Client: The target is sporulation protein YqfC from Clostridia.

Target sequence: MLKDWIQETQVLPEEIIQDIPVLYVLGQKEIKIMNYKKILHYSPEEMVLLLNANRLIVSGEALNIDYFNEDEICIRGHVISITYQSG

Starting binder: SLKEEALEEFDKAVEALKQGDAEEAERHYVEFRRLFEKLSPKEKAELQGKDKSLTRAVVRLAIANN

Backbone model:
């Protein structure tokens, strides 16, 4: 009975859920973004990342990229705003 | 040593930057970062300038190749 309900309901594969962008924000000093697609722009005042369906805009002062790799990017500095922008 | 390995990856990333090869530069940058994180605090401080400058250069090349 329970197995029949599970088989009839479509559960999204785990790998689709694993691609969801994740932000860890530590005060105004550090933002870590996981599962981003591309770095579109970088300056000490603005960072723009491409996410799945939208852009992430990080605005601030003395922003720098602490490190990045294919899976995550770490931004440090004085963060003023974080904005999602739909395309 | 771990520090020597990190410096080798740093040098390879710099050479790839000189060639304009963003993919190669990123590959060696990621390996440099992996080794850098395993360094002692003293060694991290010694290499901090290289870490920051390499990060900036690799990002700028990646954006230019978008």
């Amino acid at each position: 009975m329970l197995k029949d309900w599970i088989q009839e309901t479509q559960v999204l594969p785990e790998e689709i859920i694993q691609d969801i962008p994740v932000l860890y924000v530590l005060g105004q000093k550090e933002i870590k973004i996981m599962n981003y697609k591309k770095i579109l722009h970088y300056s000490p005042e603005e960072m723009v990342l491409l996410l799945n369906a939208n852009r992430l805009i990080v605005s601030g002062e003395a922003l720098n990229i602490d490190y990045f790799n294919e899976d995550e990017i770490c931004i440090r500095g004085h963060v003023i705003s974080i904005t999602y922008q739909s395309g | 040593s771990l520090k020597e390995e990190a410096l080798e990856e740093f040098d390879k990333a710099v050479e790839a930057l000189k060639q304009g090869d963003a993919e190669e530069a990123e590959r060696h940058y990621v390996e440099f970062r992996r080794l850098f994180e395993k360094l002692s605090p003293k060694e991290k401080a010694e290499l901090q300038g290289k870490d920051k400058s390499l990060t900036r250069a690799v990002v700028r090349l990646a954006i230019a190749n978008n």

Consultant: All structures and binding effects here are computed predictions, not experimental findings.

Client: Does V30Y with I63T strengthen binding to the target?

Consultant: No, predicted binding gets far weaker. In the starting binder, V30 on helix 2 rests against target N69, and I63 on helix 3 covers target I39, L40 and H41. The mutant has no reliable placement. Tyrosine may crowd the first site, or threonine may be too small and polar for the second.

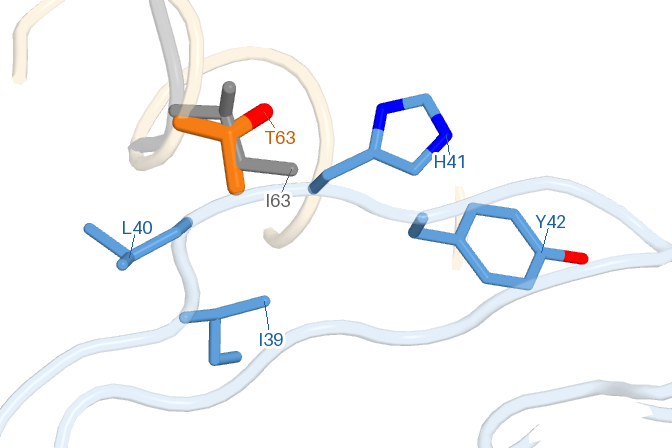
Binder I63T on the earlier pose near target I39, L40, H41 and Y42, with the old side chain gray, the new orange and target residues blue. These views use one predicted model apiece and draw its polar contacts as dashes; the text follows the consensus of the predictions, so the two can differ.

Client: How does R33E with R56N fare against the template, our best design so far?

Consultant: It fares far worse in the predictions. Binder R33 lies against target Y67 and binder R56 grazes target Y42, but the mutant finds no convincing pose. Arginines can stack on aromatic rings, so either loss might matter.

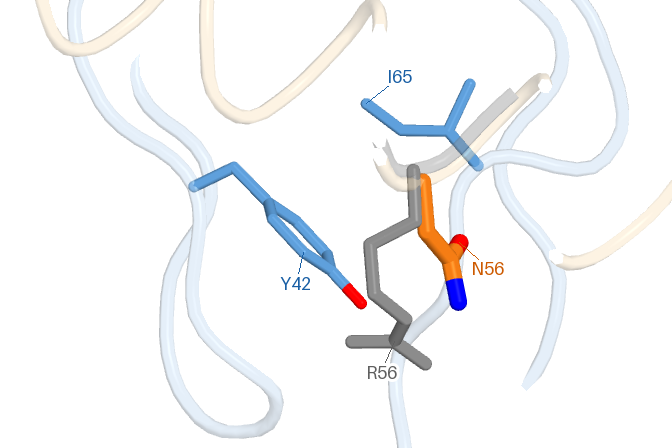
Binder R56N on the earlier pose, near target Y42 and I65.

Client: Tell me plainly whether Y29Q helps or harms binding.

Consultant: It harms predicted binding severely. Binder Y29, on helix 2, presses against target F68 and hydrogen-bonds to its backbone. With glutamine, no dependable complex emerges. Glutamine can also donate a hydrogen bond, so the ring's reach and surface probably matter.

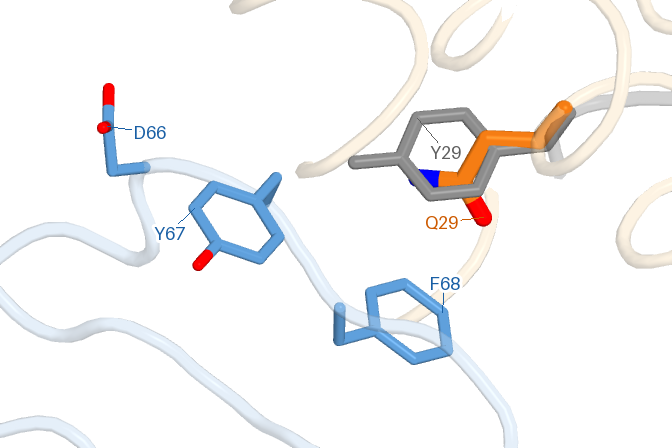
Binder Y29Q on the earlier pose, near target D66, Y67 and F68.

Client: Can you tell me whether E23D with E26F improves or worsens binding?

Consultant: It improves predicted binding, and this mutant becomes the template. On binder helix 2, E26 only brushes target F68, whereas F26 lies across target F68, N69 and E70. Binder position 23 makes no lasting contact either way. The added aromatic surface is the likelier cause, though the substitutions come together.

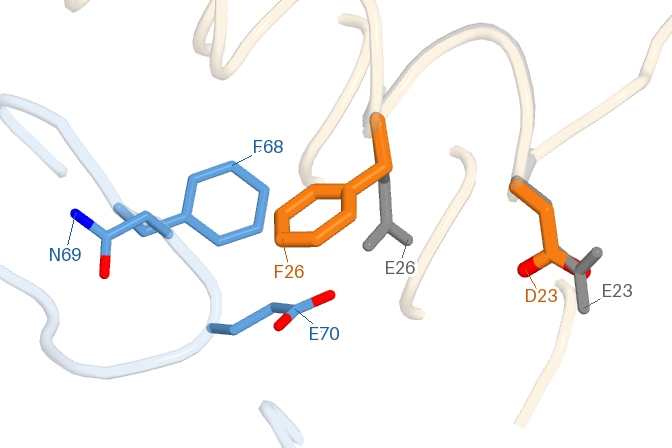
Binder E26F and E23D, with target F68, N69 and E70.

Client: Does F26K with V58Y strengthen binding?

Consultant: No, computed binding gets much weaker. Binder F26 and V58, the latter on helix 3, both meet target F68, and the mutant cannot be placed with confidence. Lysine removes a ring from one side, while tyrosine may overfill the other.

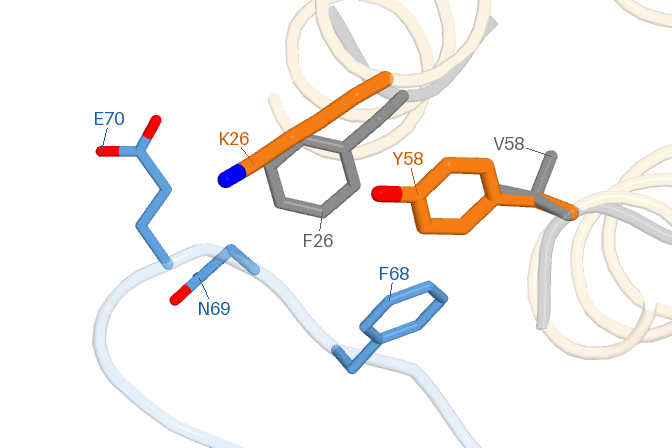
Binder F26K and V58Y on the earlier pose, with target F68, N69 and E70.

Client: How does F26H fare against the template?

Consultant: Far worse, by prediction. Binder F26 covers target F68 through E70, but histidine leaves the pose uncertain. A ring alone seems insufficient, perhaps because this one is smaller and more polar.

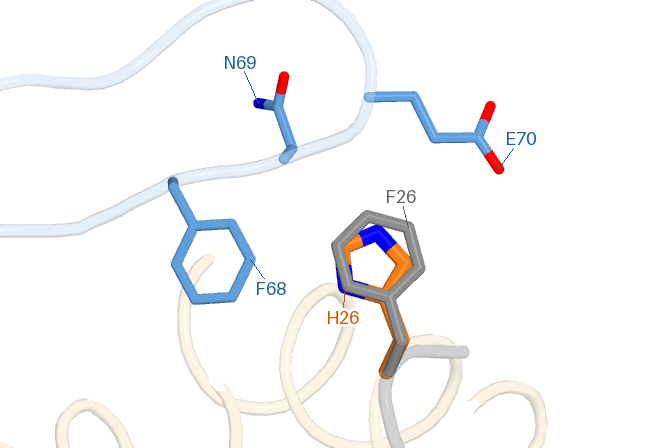
Binder F26H beside target F68, N69 and E70.

Client: Plainly, does V59A help or harm?

Consultant: It helps predicted binding greatly and joins the template. On binder helix 3, V59 touches target I39, I65 and F68, while alanine keeps only F68. However, binder T55 gains target F68, and binder R60 gains target Y42. The smaller side chain may let the helix settle closer to the target's strands.

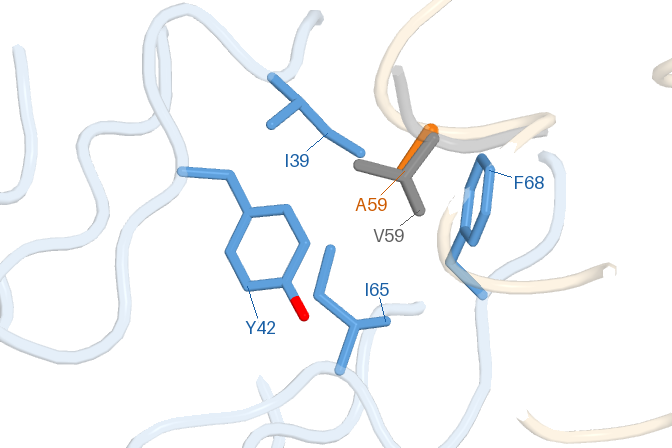
Binder V59A among target I39, Y42, I65 and F68.

Client: Does E5R with K52Q improve or worsen binding?

Consultant: It worsens modelled binding sharply. Neither binder position, on helices 1 and 3 respectively, holds a steady target contact before or after, yet the pose shifts. The contacts don't explain why.

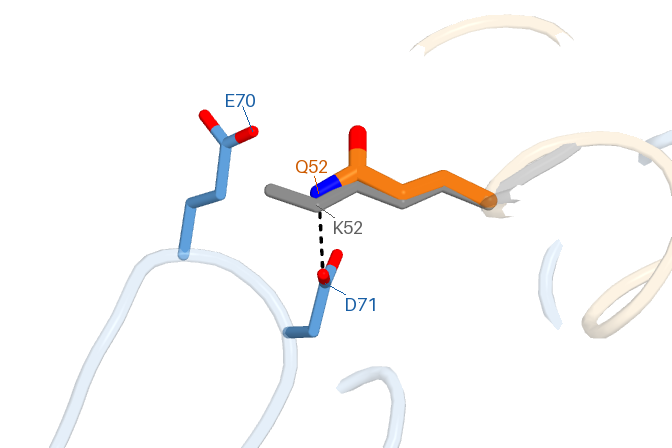
Binder K52Q, with the old binder laid onto the new pose and target E70 and D71 drawn.

Client: Does F36W strengthen binding?

Consultant: No, it is predicted to get far weaker. Binder F36, on helix 2, has no consistent target contact, yet tryptophan leaves no credible docking. Its bulk might disturb the binder's own packing, but that is conjecture.

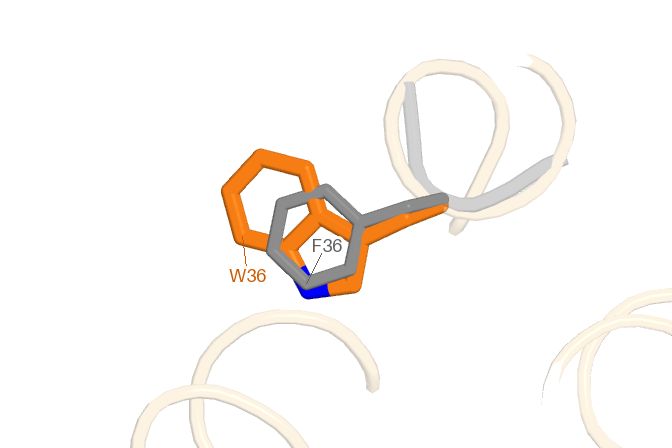
Binder F36W on the earlier pose, with no target residue close enough to draw.

Client: How does E24Q with R56K compare with the template?

Consultant: It fares about equally in the predictions, so the template stays. Binder position 24 remains out of contact, and lysine at 56 skims target Y42 as arginine does, keeping the positive charge.

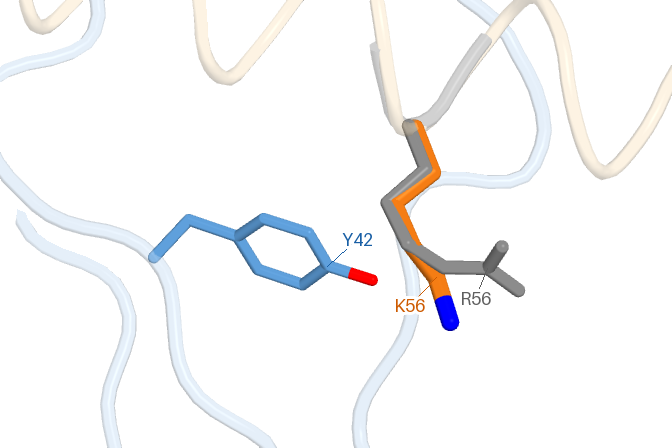
Binder R56K beside target Y42.

Client: Tell me whether R27K with R56K helps or harms.

Consultant: Neither, really, as modelled, so the pair is left out. Binder K56 sits more fully against target Y42 here, without evident benefit. Binder position 27, on helix 2, has no regular target partner with either side chain.

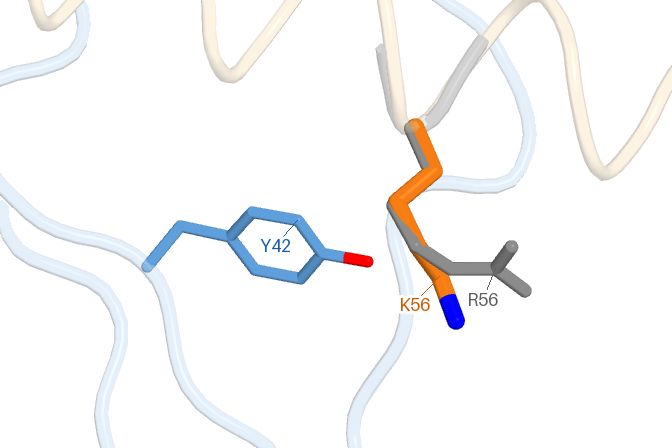
Binder R56K with target Y42.

Client: Can you tell me whether F10Y improves or worsens binding?

Consultant: Neither; the prediction looks neutral, and the template keeps F10. This helix 1 position stays clear of the target, and the added hydroxyl appears tolerated.

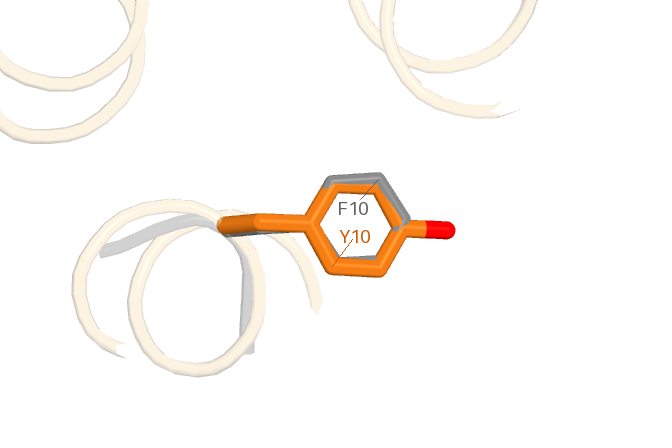
Binder F10Y, with no target residue near enough to draw.

Client: Does R27K with A62L strengthen binding?

Consultant: Yes, it strengthens predicted binding, and both substitutions enter the template. On binder helix 3, A62 has no steady contact, while leucine reaches target F68, adding nonpolar surface around that ring. Binder K27 still has no partner and appears in an earlier neutral pair, so leucine is the probable contributor, though it isn't isolated.

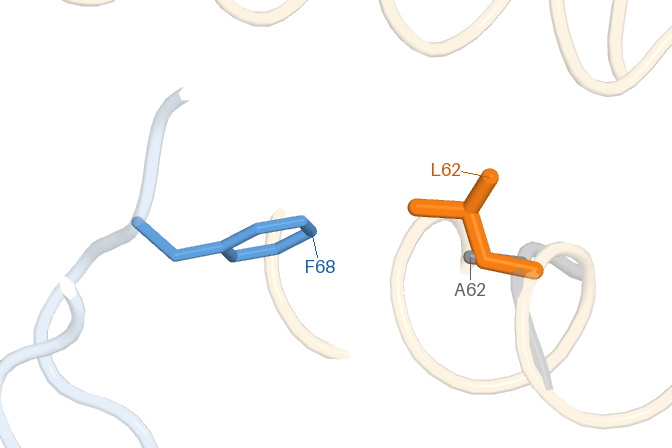
Binder A62L beside target F68.

Client: Briefly, how does I63A with N66D fare?

Consultant: Far worse than the template, by prediction. Binder I63 spans target I39, L40, H41 and Y42, whereas alanine scarcely reaches the first two. Binder N66, in the terminal loop, hydrogen-bonds to target I39's backbone; aspartate, lacking the amide donor, lies against target K38 instead. Binder A59 picks up target Y42, apparently too little to compensate. Either loss could drive the decline.

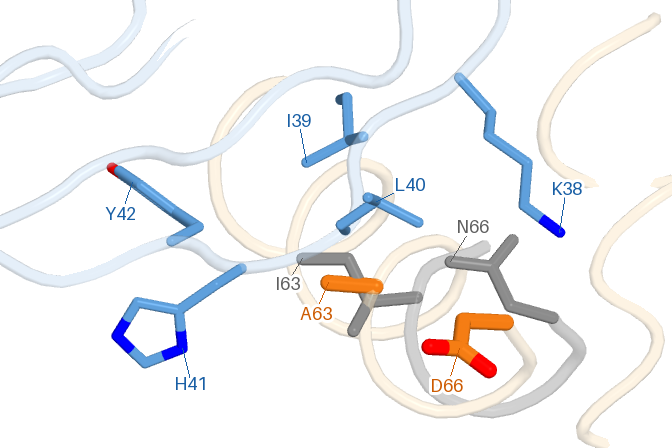
Binder I63A and N66D along target K38, I39, L40, H41 and Y42.

Client: Does R56K alone help or harm?

Consultant: Neither, in the predictions, and the template keeps R56. Lysine rests on target Y42 where arginine only grazes it, so a fuller contact need not mean a better design.

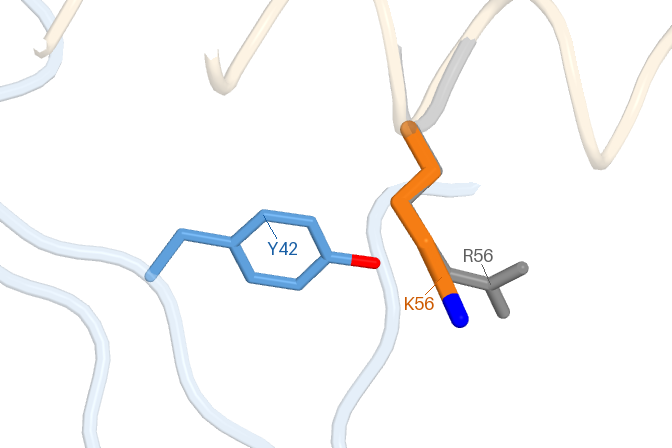
Binder R56K next to target Y42.

Client: Does E4D with E46Q improve or worsen binding?

Consultant: Neither; computed binding is about the same, so the template stands. These binder positions, on helices 1 and 3, have no persistent target contact in either form.

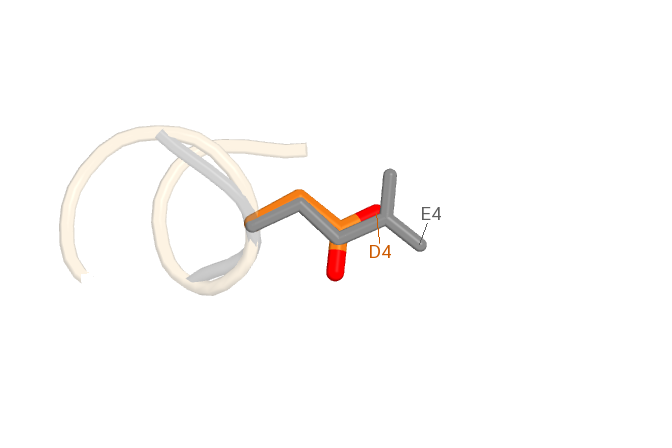
Binder E4D, with no target residue within drawing range.

Client: Does Y29L with T55V strengthen binding?

Consultant: No, expected binding gets far weaker. Binder Y29 engages target F68, and binder T55, on helix 3, meets target I65 and F68. The mutant has no trustworthy pose. Leucine cannot supply tyrosine's hydrogen bond, and Y29Q also fares badly, which casts suspicion on position 29.

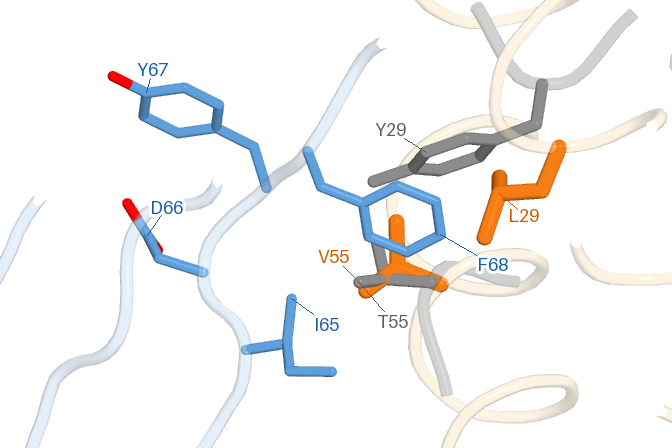
Binder T55V and Y29L near target I65, D66, Y67 and F68.

Client: How does F26L with L62K fare against the template?

Consultant: It is predicted to fare far worse. Binder F26 and L62 both flank target F68, and the mutant's placement is unresolved. Shrinking one and charging the other plausibly spoils that ring's nonpolar surroundings.

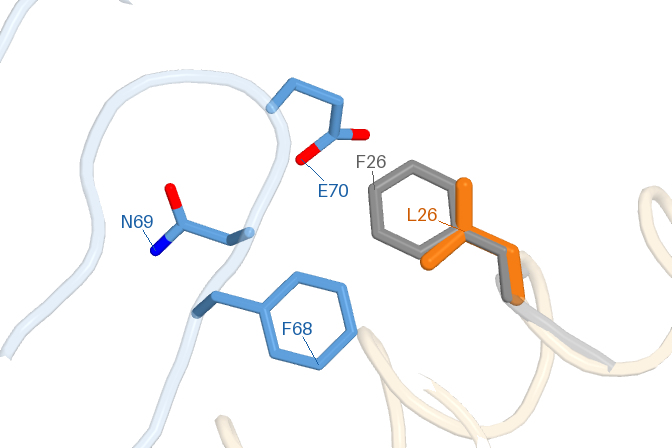
Binder F26L on the earlier pose, near target F68, N69 and E70.

Client: Tell me plainly whether F26L with T55V helps or harms.

Consultant: It harms predicted binding. Binder L26 keeps target F68 but loses N69 and E70, and binder V30 loses target E70 too. Binder V55 retains threonine's partners, target I65 and F68, so F26L looks more responsible. The drop is milder than in the previous two mutants, suggesting that Y29L and L62K add damage there.

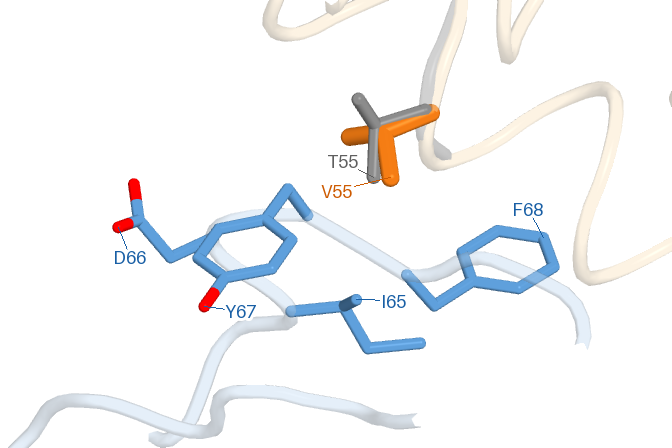
Binder T55V near target I65, D66, Y67 and F68.

Client: Which design comes out best overall?

Consultant: The template carrying E23D, E26F, R27K, V59A and A62L. It is predicted to bind far better than the start, with a confidently modelled interface.

Final sequence: SLKEEALEEFDKAVEALKQGDADEAFKHYVEFRRLFEKLSPKEKAELQGKDKSLTRAVARLLIANN

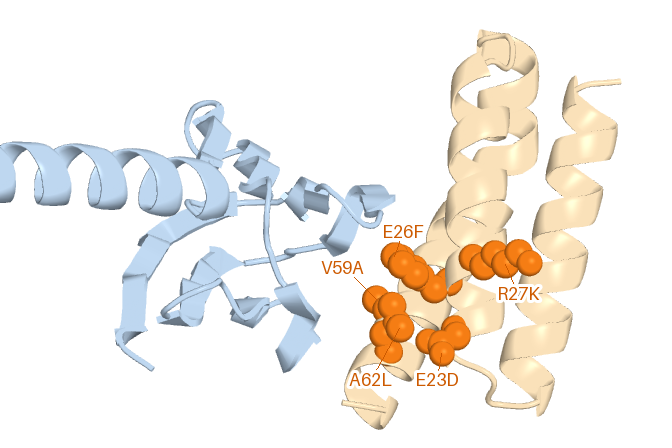
The whole final complex, with the target pale blue, the binder pale orange and side chains that differ from the start as orange spheres.

Client: What does this target want from a binder?

Consultant: The predictions favor a largely nonpolar pocket around target F68, built from two binder helices. Helix 2 supplies phenylalanine at 26, which also reaches target N69 and E70, and tyrosine at 29, which adds a hydrogen bond to the target backbone. Helix 3 supplies T55, V58, a small alanine at 59 and a longer leucine at 62. Size seems to need matching to each position.

Around that pocket, they favor keeping binder V30 against target N69 and E70, and binder R33 against target Y67. Along target I39 to Y42, they favor a bulky hydrophobic I63 on the binder, with its N66 amide bonding to the backbone.

They disfavor, in the binder, histidine at 26, glutamine at 29 and tryptophan at 36. Paired substitutions also warn, less certainly, against lysine or leucine at 26, leucine at 29, tyrosine at 30 or 58, acids at 33 or 66, lysine at 62 and smaller residues at 63.